A nanobody interface with a gammaproteobacterial NAD(P)-binding domain-containing protein

The starting design is a nanobody that lies against an NAD(P)-binding domain-containing protein from Gammaproteobacteria, touching it with all three complementarity-determining regions (CDRs) and part of the framework. Every structure and every effect on binding is computed by a predictive model rather than measured. Numbering is sequential along each chain and follows no antibody scheme.

Target: MNDIAIVLGATGAVGKQLVRQLSVRADISRVIVISRRDLALSDEFAGADIAKLDLKVVDFQQLEQQVRSLIPADSLAFIALGTTQKQAGSQAAFRQIDHELAVAFARACKSAAVARLGVITAVGANVNSLSFYSRVKGEVERDIQALDLPSVFFARPSLLLGRPDDGRFAEKLTYMVFRPLTPWLPKAIRPVSVQCVAAAMLNVAYDADIDSAAFILTNAQIHQRCS

Starting nanobody: QVQLVETGGGSVQAGDSLTLSCAASERIDDLIFMGWYRQVPGKEREPVAALFVPKDITNYADSVEGRFTISRDNAKNTMYLRMSSLKPEDTAVYYCAAVEYGSWSASDIYWGQGTQVTVSS

The two are predicted to dock like this:
């Protein structure tokens, strides 16, 4: 296993946690952060070992082409993209951003011979879903699986909770609304912290006993593997 | 932006039934969560019933278990709360809440304006 990790979607809620948790591992020497814009790394990734972070600014309209030379062979790769229909402006724009970028990066990971690719999708991801969001996430899973990477896994979290002290008021409000419901929900749909999702994804990324070409990390397994 | 409109509140006698409706401006299948909360003046808003859309899972507060039932009509983008065996303690303003899929920002928690339910002895 190579000592280098590469993260697409690093500024998202789970992506930040992936970068932080990877950077403090003794067996990781470098975390490549793919971004469409310049970042103040110490501000963006407080708590990370900044000396290990390697920022690469790329044009997302040429994502596959520009990242092909940036992905080391045998590295661990992660796709932690996330947007909403509201932020994208339309269903078509959401699909182009979330599906097209994820698949383009996965193609580059295949070409670079990464050791393992972890992808965040969502609970309910299914190409036959009546939900537009769930259908797009299911199509991401289908189309990345069709690339035949030697090892890929899909993390399917339920509703994500940020840390209450993360400094973002809106995440604190979601946490307060859902905290009373959490004890009475089964693990299959129980809201899950972004820290827990990242920890579970790393737990799977380093699990040598997972030998399937495509592994589904369910929300229940996320709760199990992060505790 | 999801708009939620509650209807169906009113005054009833203890033991009666009442059904609340929550009409959403979005398809229910594009939401990850819908739920009913209630609030008595001077107290915090408390959860009553929850619908987790991906697997159609429902849960209820202990105080309403067995008496209240959540359901939905996807064609009308409407969630319902059927309340039976109503007690004076069920008197409150009832709010529906919803959360969109893919939101990693809690600013996407949407609330209706509320509907009053009054249960007389």
């Amino acid at each position: 296993m190579n000592d280098i990790a590469i993260v697409l979607g690093a500024t998202g809620a789970v992506g930040k946690q992936l970068v932080r948790q990877l950077s403090v591992r003794a067996d990781i020497s470098r975390v490549i952060v793919i971004s469409r814009r310049d970042l103040a790394l110490s501000d963006e990734f407080a708590g990370a070992d900044i000396a290990k972070l390697d920022l690469k600014v790329v044009d997302f309209q040429q994502l596959e082409q520009q990242v092909r030379s940036l992905i080391p062979a045998d590295s661990l790769a992660f796709i932690a993209l996330g947007t909403t229909q509201k932020q994208a402006g339309s269903q078509a724009a959401f699909r182009q951003i979330d599906h097209e970028l994820a698949v383009a990066f996965a193609r580059a990971c295949k070409s670079a011979a990464v050791a393992r690719l972890g992808v965040i999708t969502a609970v309910g991801a299914n190409v036959n879903s009546l939900s537009f969001y769930s259908r797009v996430k299911g199509e991401v899973e289908r189309d990345i699986q069709a690339l035949d990477l030697p090892s890929v896994f899909f993390a399917r979290p339920s509703l994500l909770l940020g840390r209450p002290d993360d400094g973002r008021f809106a995440e604190k409000l979601t946490y307060m609304v859902f905290r009373p419901l959490t004890p009475w929900l089964p693990k299959a749909i129980r809201p899950v912290s972004v820290q827990c999702v990242a920890a579970a994804m790393l737990n799977v990324a380093y699990d040598a006993d997972i030998d399937s070409a495509a592994f589904i990390l369910t929300n229940a397994q996320i709760h199990q593997r992060c505790s | 932006q999801v708009q939620l409109v509650e209807t169906g509140g009113g005054s009833v006698q203890a033991g009666d039934s009442l059904t609340l409706s929550c009409a959403a401006s979005e398809r229910i299948d594009d939401l990850i969560f819908m739920g009913w909360y209630r609030q008595v003046p001077g107290k915090e808003r408390e959860p009553v019933a929850a619908l987790f859309v991906p697997k159609d899972i429902t849960n209820y507060a202990d105080s309403v278990e067995g008496r209240f039932t959540i359901s939905r009509d996807n064609a009308k983008n409407t969630m319902y709360l059927r309340m039976s065996s109503l007690k004076p303690e069920d008197t409150a303003v009832y709010y529906c809440a919803a959360v969109e899929y893919g939101s990693w920002s809690a600013s996407d928690i949407y609330w209706g304006q509320g509907t009053q339910v009054t249960v007389s002895s």

CDR1 hydrogen-bonds to the target loop from Leu130 to Phe132 and reaches target Leu159, Phe178 and Leu181. The framework and CDR2 cover a largely hydrophobic stretch from target Val177 to Ile189, and CDR2 also meets target Val123. CDR3 touches target Tyr133, Ser134, Leu160 and the region around Thr174, and forms a salt bridge with target Lys86. Each variant is made from the incumbent, the best design so far.

The first variant, A106S with D108Y in CDR3, is about as likely to bind as the start, by the model. Ala106 lay against target Leu173 and hydrogen-bonded through its backbone to Thr174, whereas Ser106 only grazes target Leu160. Tyr108 exchanges the salt bridge for contact with target Ala170. Gains elsewhere, including a bond from binder Trp104 to the backbone of target Leu81, may offset the losses. Neither edit is kept.

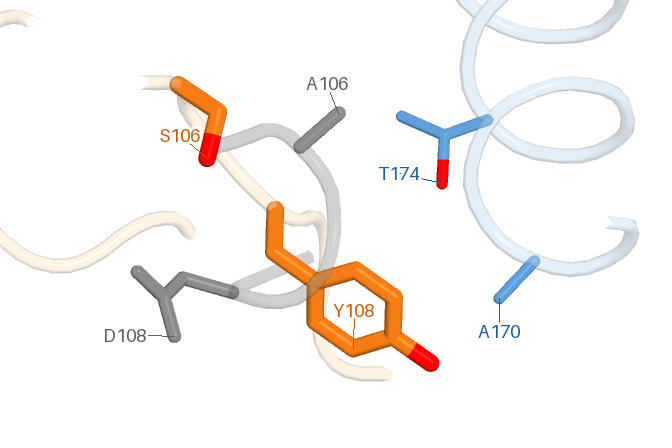
A106S and D108Y near target Ala170 and Thr174, with the old binder overlaid on the new pose, old side chains in gray, new ones in orange and target residues in blue. The close-ups each come from a single predicted structure, whose polar contacts are dashed; the text goes by what most predictions agree on, which may be fewer bonds.

Combining N59H, Y101H and W104Q gives a variant that the model finds more likely to bind. In CDR2, His59 preserves the asparagine's bond to the backbone of target Trp184. In CDR3, His101 stays against target Tyr133 but loses the bond to Ser134. Gln104 keeps the tryptophan's contact with target Leu160 and adds a hydrogen bond to the backbone of Ala13, a role suited to a flexible amide. The salt bridge to target Lys86 disappears. No edit can be credited alone, and all three enter the incumbent.

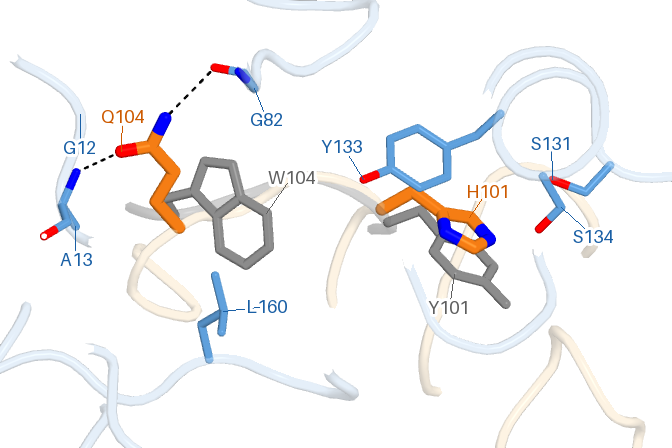
W104Q and Y101H among target Ala13, Tyr133, Ser134 and Leu160.

With D29Y and F33D in CDR1, predicted binding becomes less likely. Asp29 had a backbone hydrogen bond to target Ser131, and Phe33 rested on target Phe178 and Leu181. The variant cannot be placed reliably, so its contacts are unknown. Burying a carboxylate among hydrocarbon side chains is a plausible cost, though Tyr29 may contribute. The incumbent stands.

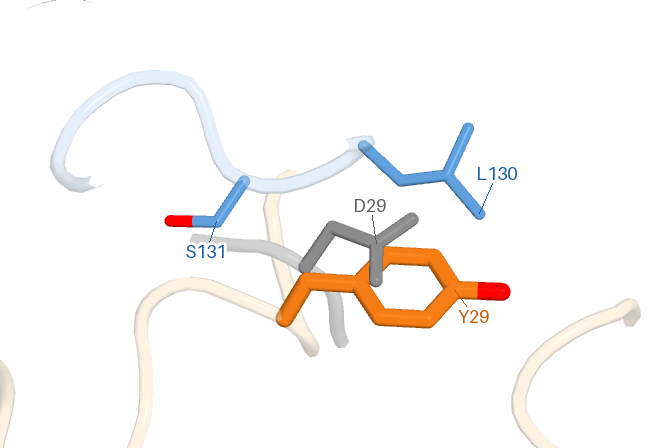
D29Y beside target Leu130 and Ser131.

On its own, the CDR1 edit I32Q makes the nanobody more likely to bind in the model and is carried forward. Ile32 touched target Ser158 and Leu159, while Gln32 retains only Leu159. Binder Phe52 meanwhile trades contact with target Leu185 for Val123. The gain belongs to this edit, but the contacts do not clearly explain it.

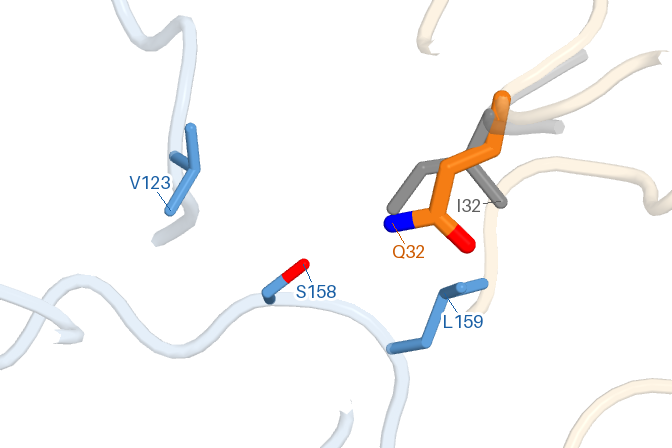
I32Q with target Val123, Ser158 and Leu159.

G102K in CDR3 leaves the modelled likelihood of binding essentially unchanged. Where glycine skimmed target Thr84 and Tyr133, lysine lies along Thr84. Binder Ser103 gains a hydrogen bond to target Lys137, and the Gln104 backbone pairs with that of target Ala13 and Val14. These added contacts bring no evident benefit, and the edit is dropped.

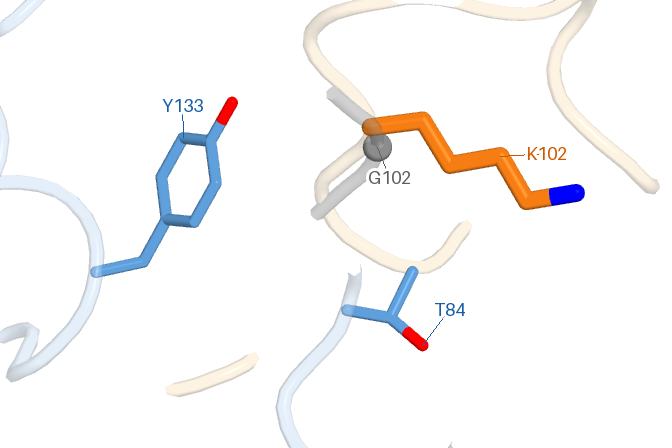
G102K near target Thr84 and Tyr133.

The variant carrying K55G and Y110S is less likely to bind, by the model, and is set aside. Lys55 in CDR2 leaned on target Val123, and Tyr110 in CDR3 hydrogen-bonded to target Lys86; neither smaller replacement holds a lasting contact. Binder His59 also loses its bond to target Trp184, so the cost may extend beyond the edited sites.

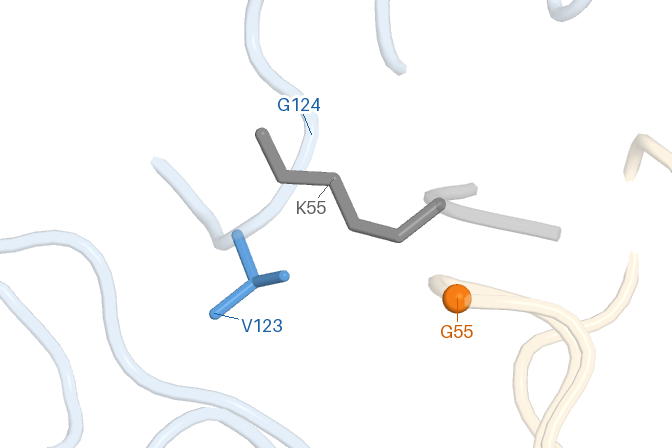
K55G beside target Val123 and Gly124.

Pairing F33K with H101F lowers the predicted chance of binding. Lys33 leaves the phenylalanine's partners, target Leu159 and Leu181, for a hydrogen bond to the backbone of Val177. Phe101 still meets target Tyr133 but cannot make the bond to Ser131 that His101 has in the incumbent. The pose shifts, bringing the framework onto target Met176 and loosening contact with Trp184. Either edit could be responsible, and neither is retained.

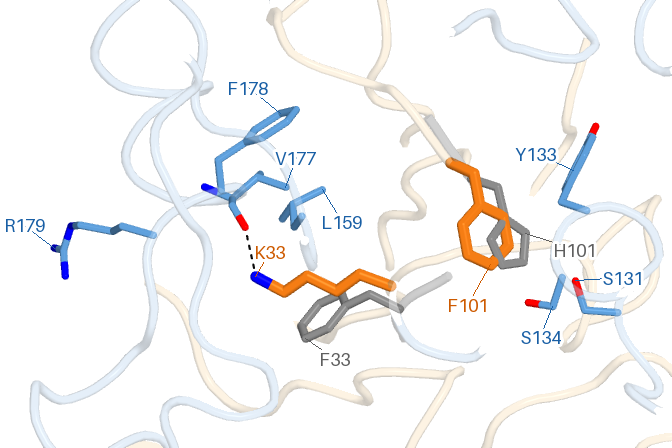
H101F and F33K among target Ser131, Tyr133, Leu159 and Val177.

R27W together with K55G yields a design the model considers less likely to bind. Arg27 in CDR1 only brushed target Leu130, and tryptophan finds no stable partner. Gly55 again gives up target Val123. Since both variants containing K55G fall behind, the lysine's aliphatic stem may be useful, or glycine may leave CDR2 too flexible, although neither variant isolates the edit. The incumbent is unchanged.

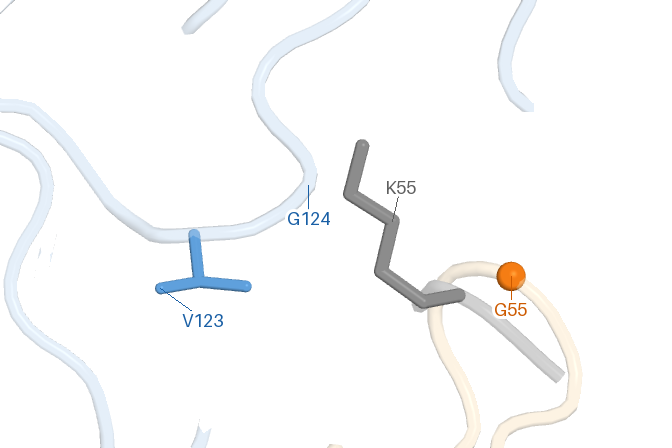
K55G and the target loop residues Val123 and Gly124.

After H59L and Y110Q, binding is less likely according to the model, and both edits are discarded. His59 hydrogen-bonded to the backbone of target Trp184 and nestled against Trp184, Leu185 and Pro186. Leucine has no side-chain donor and keeps only Leu185, which suggests that this site needs more than hydrophobic bulk. Gln110 also loses the tyrosine's bond to target Lys86.

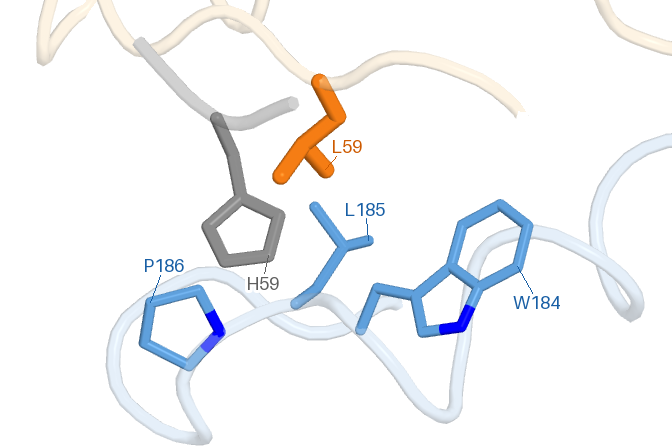
H59L against target Trp184, Leu185 and Pro186.

The CDR3 edits G102S and D108Q make binding more likely, by the model, and define the next incumbent. Both positions stay peripheral, with Ser102 grazing target Tyr133 and Leu160, and Gln108, like the aspartate, just reaching target Thr174. Nearby, binder Gln104 gains a backbone bond with target Ala13 and contact with Leu81, while binder Ser107 meets target Phe178. The benefit may therefore come from how the loop settles. It arrives despite the loss of the bond between binder Tyr110 and target Lys86.

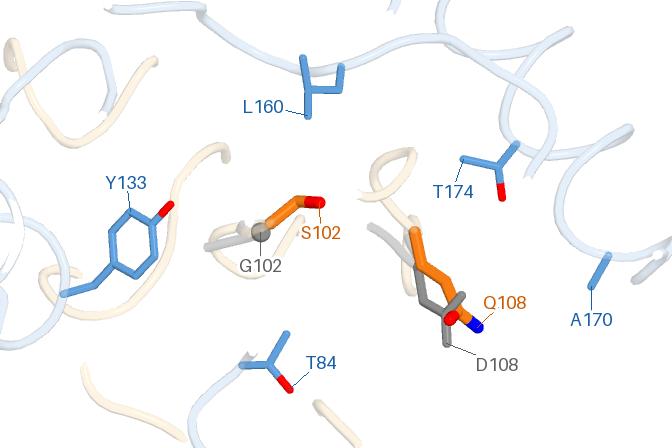
G102S and D108Q near target Thr84, Tyr133, Leu160 and Thr174.

For F52Y with I109Y, the model returns a higher likelihood of binding, and both are adopted. In CDR2, Tyr52 keeps the ring's contacts with target Val123 and Ile189 and adds a hydrogen bond to the Val123 backbone, which its hydroxyl makes possible. In CDR3, Tyr109 covers target Val177 and Phe178 as isoleucine did, perhaps better with its broad aromatic face. Binder Lys55 also gains contact with target Gly124.

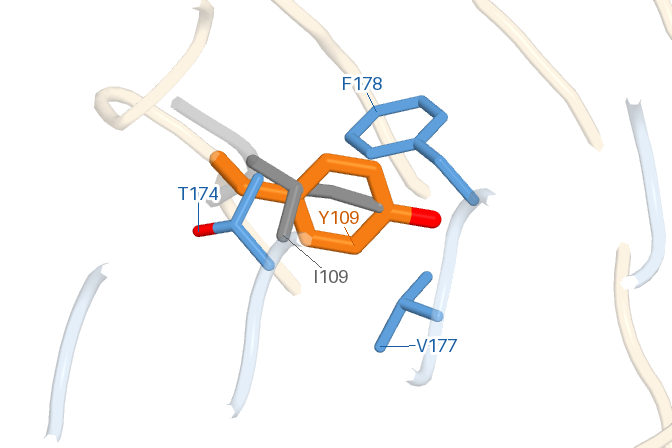
I109Y with target Thr174, Val177 and Phe178.

Y52F and H101Y restore two starting residues, and the model judges the result less likely to bind. Phe52 loses the bond to target Val123. Tyr101 recovers its bond to target Ser134, but binder Ser103 loses a backbone bond to target Tyr133. This supports the incumbent's Tyr52 and His101 as a pair, without separating their contributions, and both remain.

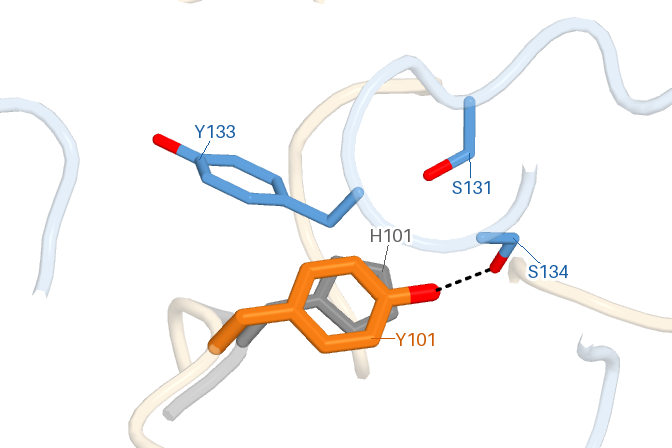
H101Y beside target Ser131, Tyr133 and Ser134.

A variant with H59F and Y109V is far less likely to bind, by the model, and is not kept. Phe59 spreads from target Trp184, Leu185 and Pro186 to Ile189 but, like leucine, lacks the hydrogen bond to Trp184. The smaller Val109 still touches target Val177 and Phe178 and adds Thr174. Binder Tyr52 switches its bond from target Val123 to Ser158. Wider nonpolar contact apparently fails to replace the bonds to the target backbone, the tyrosine ring at 109, or both.

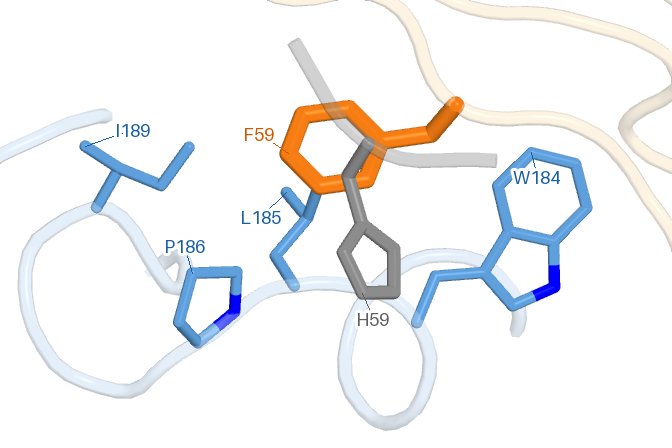
H59F among target Trp184, Leu185, Pro186 and Ile189.

Introducing F33D and S103V makes predicted binding far less likely. In the incumbent, Phe33 contacts target Leu159, and Ser103 in CDR3 hydrogen-bonds to target Tyr133 and Lys137. No dependable arrangement emerges for the variant. Aspartate presumably suits the leucine surface poorly, and valine lacks serine's hydroxyl, but their shares of the loss are unknown. Both are rejected.

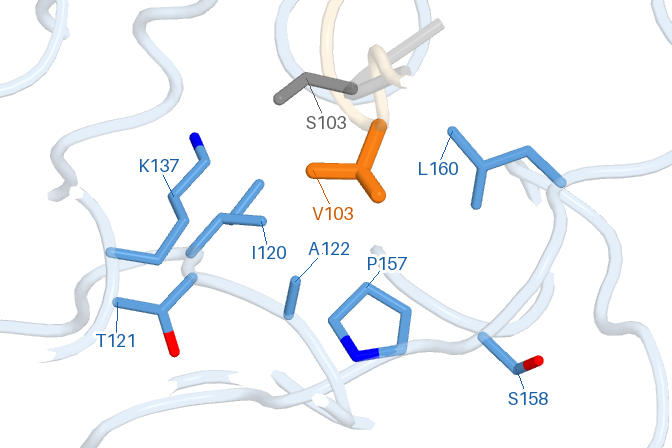
S103V near target Ile120, Lys137, Ser158 and Leu160.

With P54G and S107T, the nanobody is far less likely to bind in the model, so the incumbent holds. Direct contacts change little: position 54 in CDR2 stays loosely near target Gly124 and Ser134 while leaving Val123, and Thr107 skims target Phe178 where serine had no persistent partner. However, binder Ser103 loses its bonds to target Tyr133 and Lys137, even as binder Gln104 gains bonds to the backbones of target Val14 and Ala80. Removing a rigid proline or adding a branched threonine may alter loop shape.

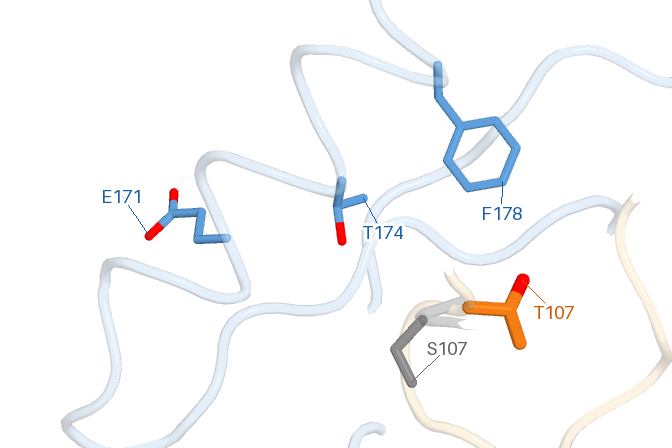
S107T beside target Glu171, Thr174 and Phe178.

H101R and Y109R together leave the design far less likely to bind, by the model, and neither is carried forward. Arg101 keeps contact with target Tyr133 and adds bonds to Ser134 and the Val123 backbone. Arg109 retains target Val177 and Phe178 and reaches Thr174. Elsewhere, binder Asp29, Phe33 and Tyr37 lose contact with target Leu130, Leu159 and Leu181, respectively. The long, charged side chains may be costly to bury and may disturb the surrounding hydrophobic fit.

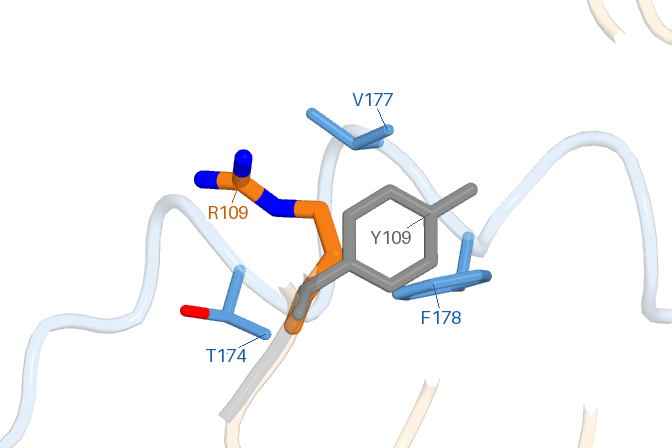
Y109R against target Thr174, Val177 and Phe178.

The best design overall is the incumbent established by F52Y and I109Y, which also carries I32Q, N59H, Y101H, G102S, W104Q and D108Q. By the model, it is far more likely to bind than the starting nanobody, and its interface is predicted with confidence.

Final nanobody: QVQLVETGGGSVQAGDSLTLSCAASERIDDLQFMGWYRQVPGKEREPVAALYVPKDITHYADSVEGRFTISRDNAKNTMYLRMSSLKPEDTAVYYCAAVEHSSQSASQYYWGQGTQVTVSS

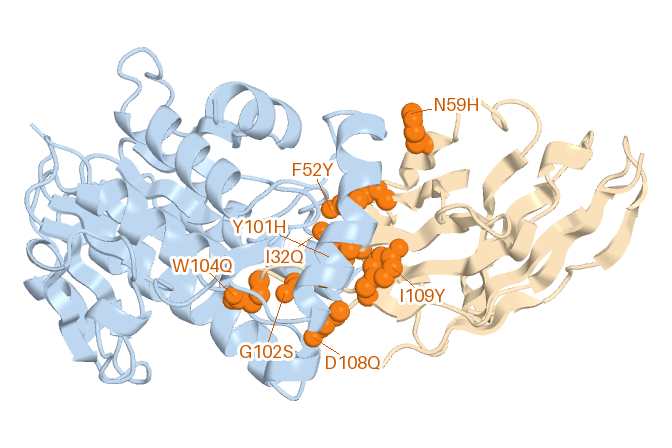
The whole final complex, with the target in pale blue, the binder in pale orange and side chains that differ from the start as orange spheres.

The predictions favor a binder that covers this target's hydrophobic surface with nonpolar and aromatic side chains. Binder Phe33 and Val99 meet target Leu159, with glutamine preferred over isoleucine at neighboring position 32. Binder Tyr37, Pro47, Ala50, Ile57, Tyr109 and Trp111 cover the stretch from target Val177 to Ile189, although only position 109 among these was varied. Around that surface, the favored residues combine close contact with hydrogen bonding: Tyr52 to the backbone of target Val123, His59 to that of target Trp184, and Gln104 to those of target Ala13 and Gly82. A small hydroxyl side chain at binder position 103 engages target Tyr133 and Lys137, with a compact histidine at 101 alongside.

The predictions disfavor variants that put a charge at binder position 33, arginines at 101 and 109, nonpolar side chains at 59 or 103, or glycine at 54 or 55. Each of these cautions rests on paired edits and remains an inference. Contact with target Lys86 appears dispensable, and an added hydrogen bond does not reliably improve predicted binding, especially when established contacts are lost along the way.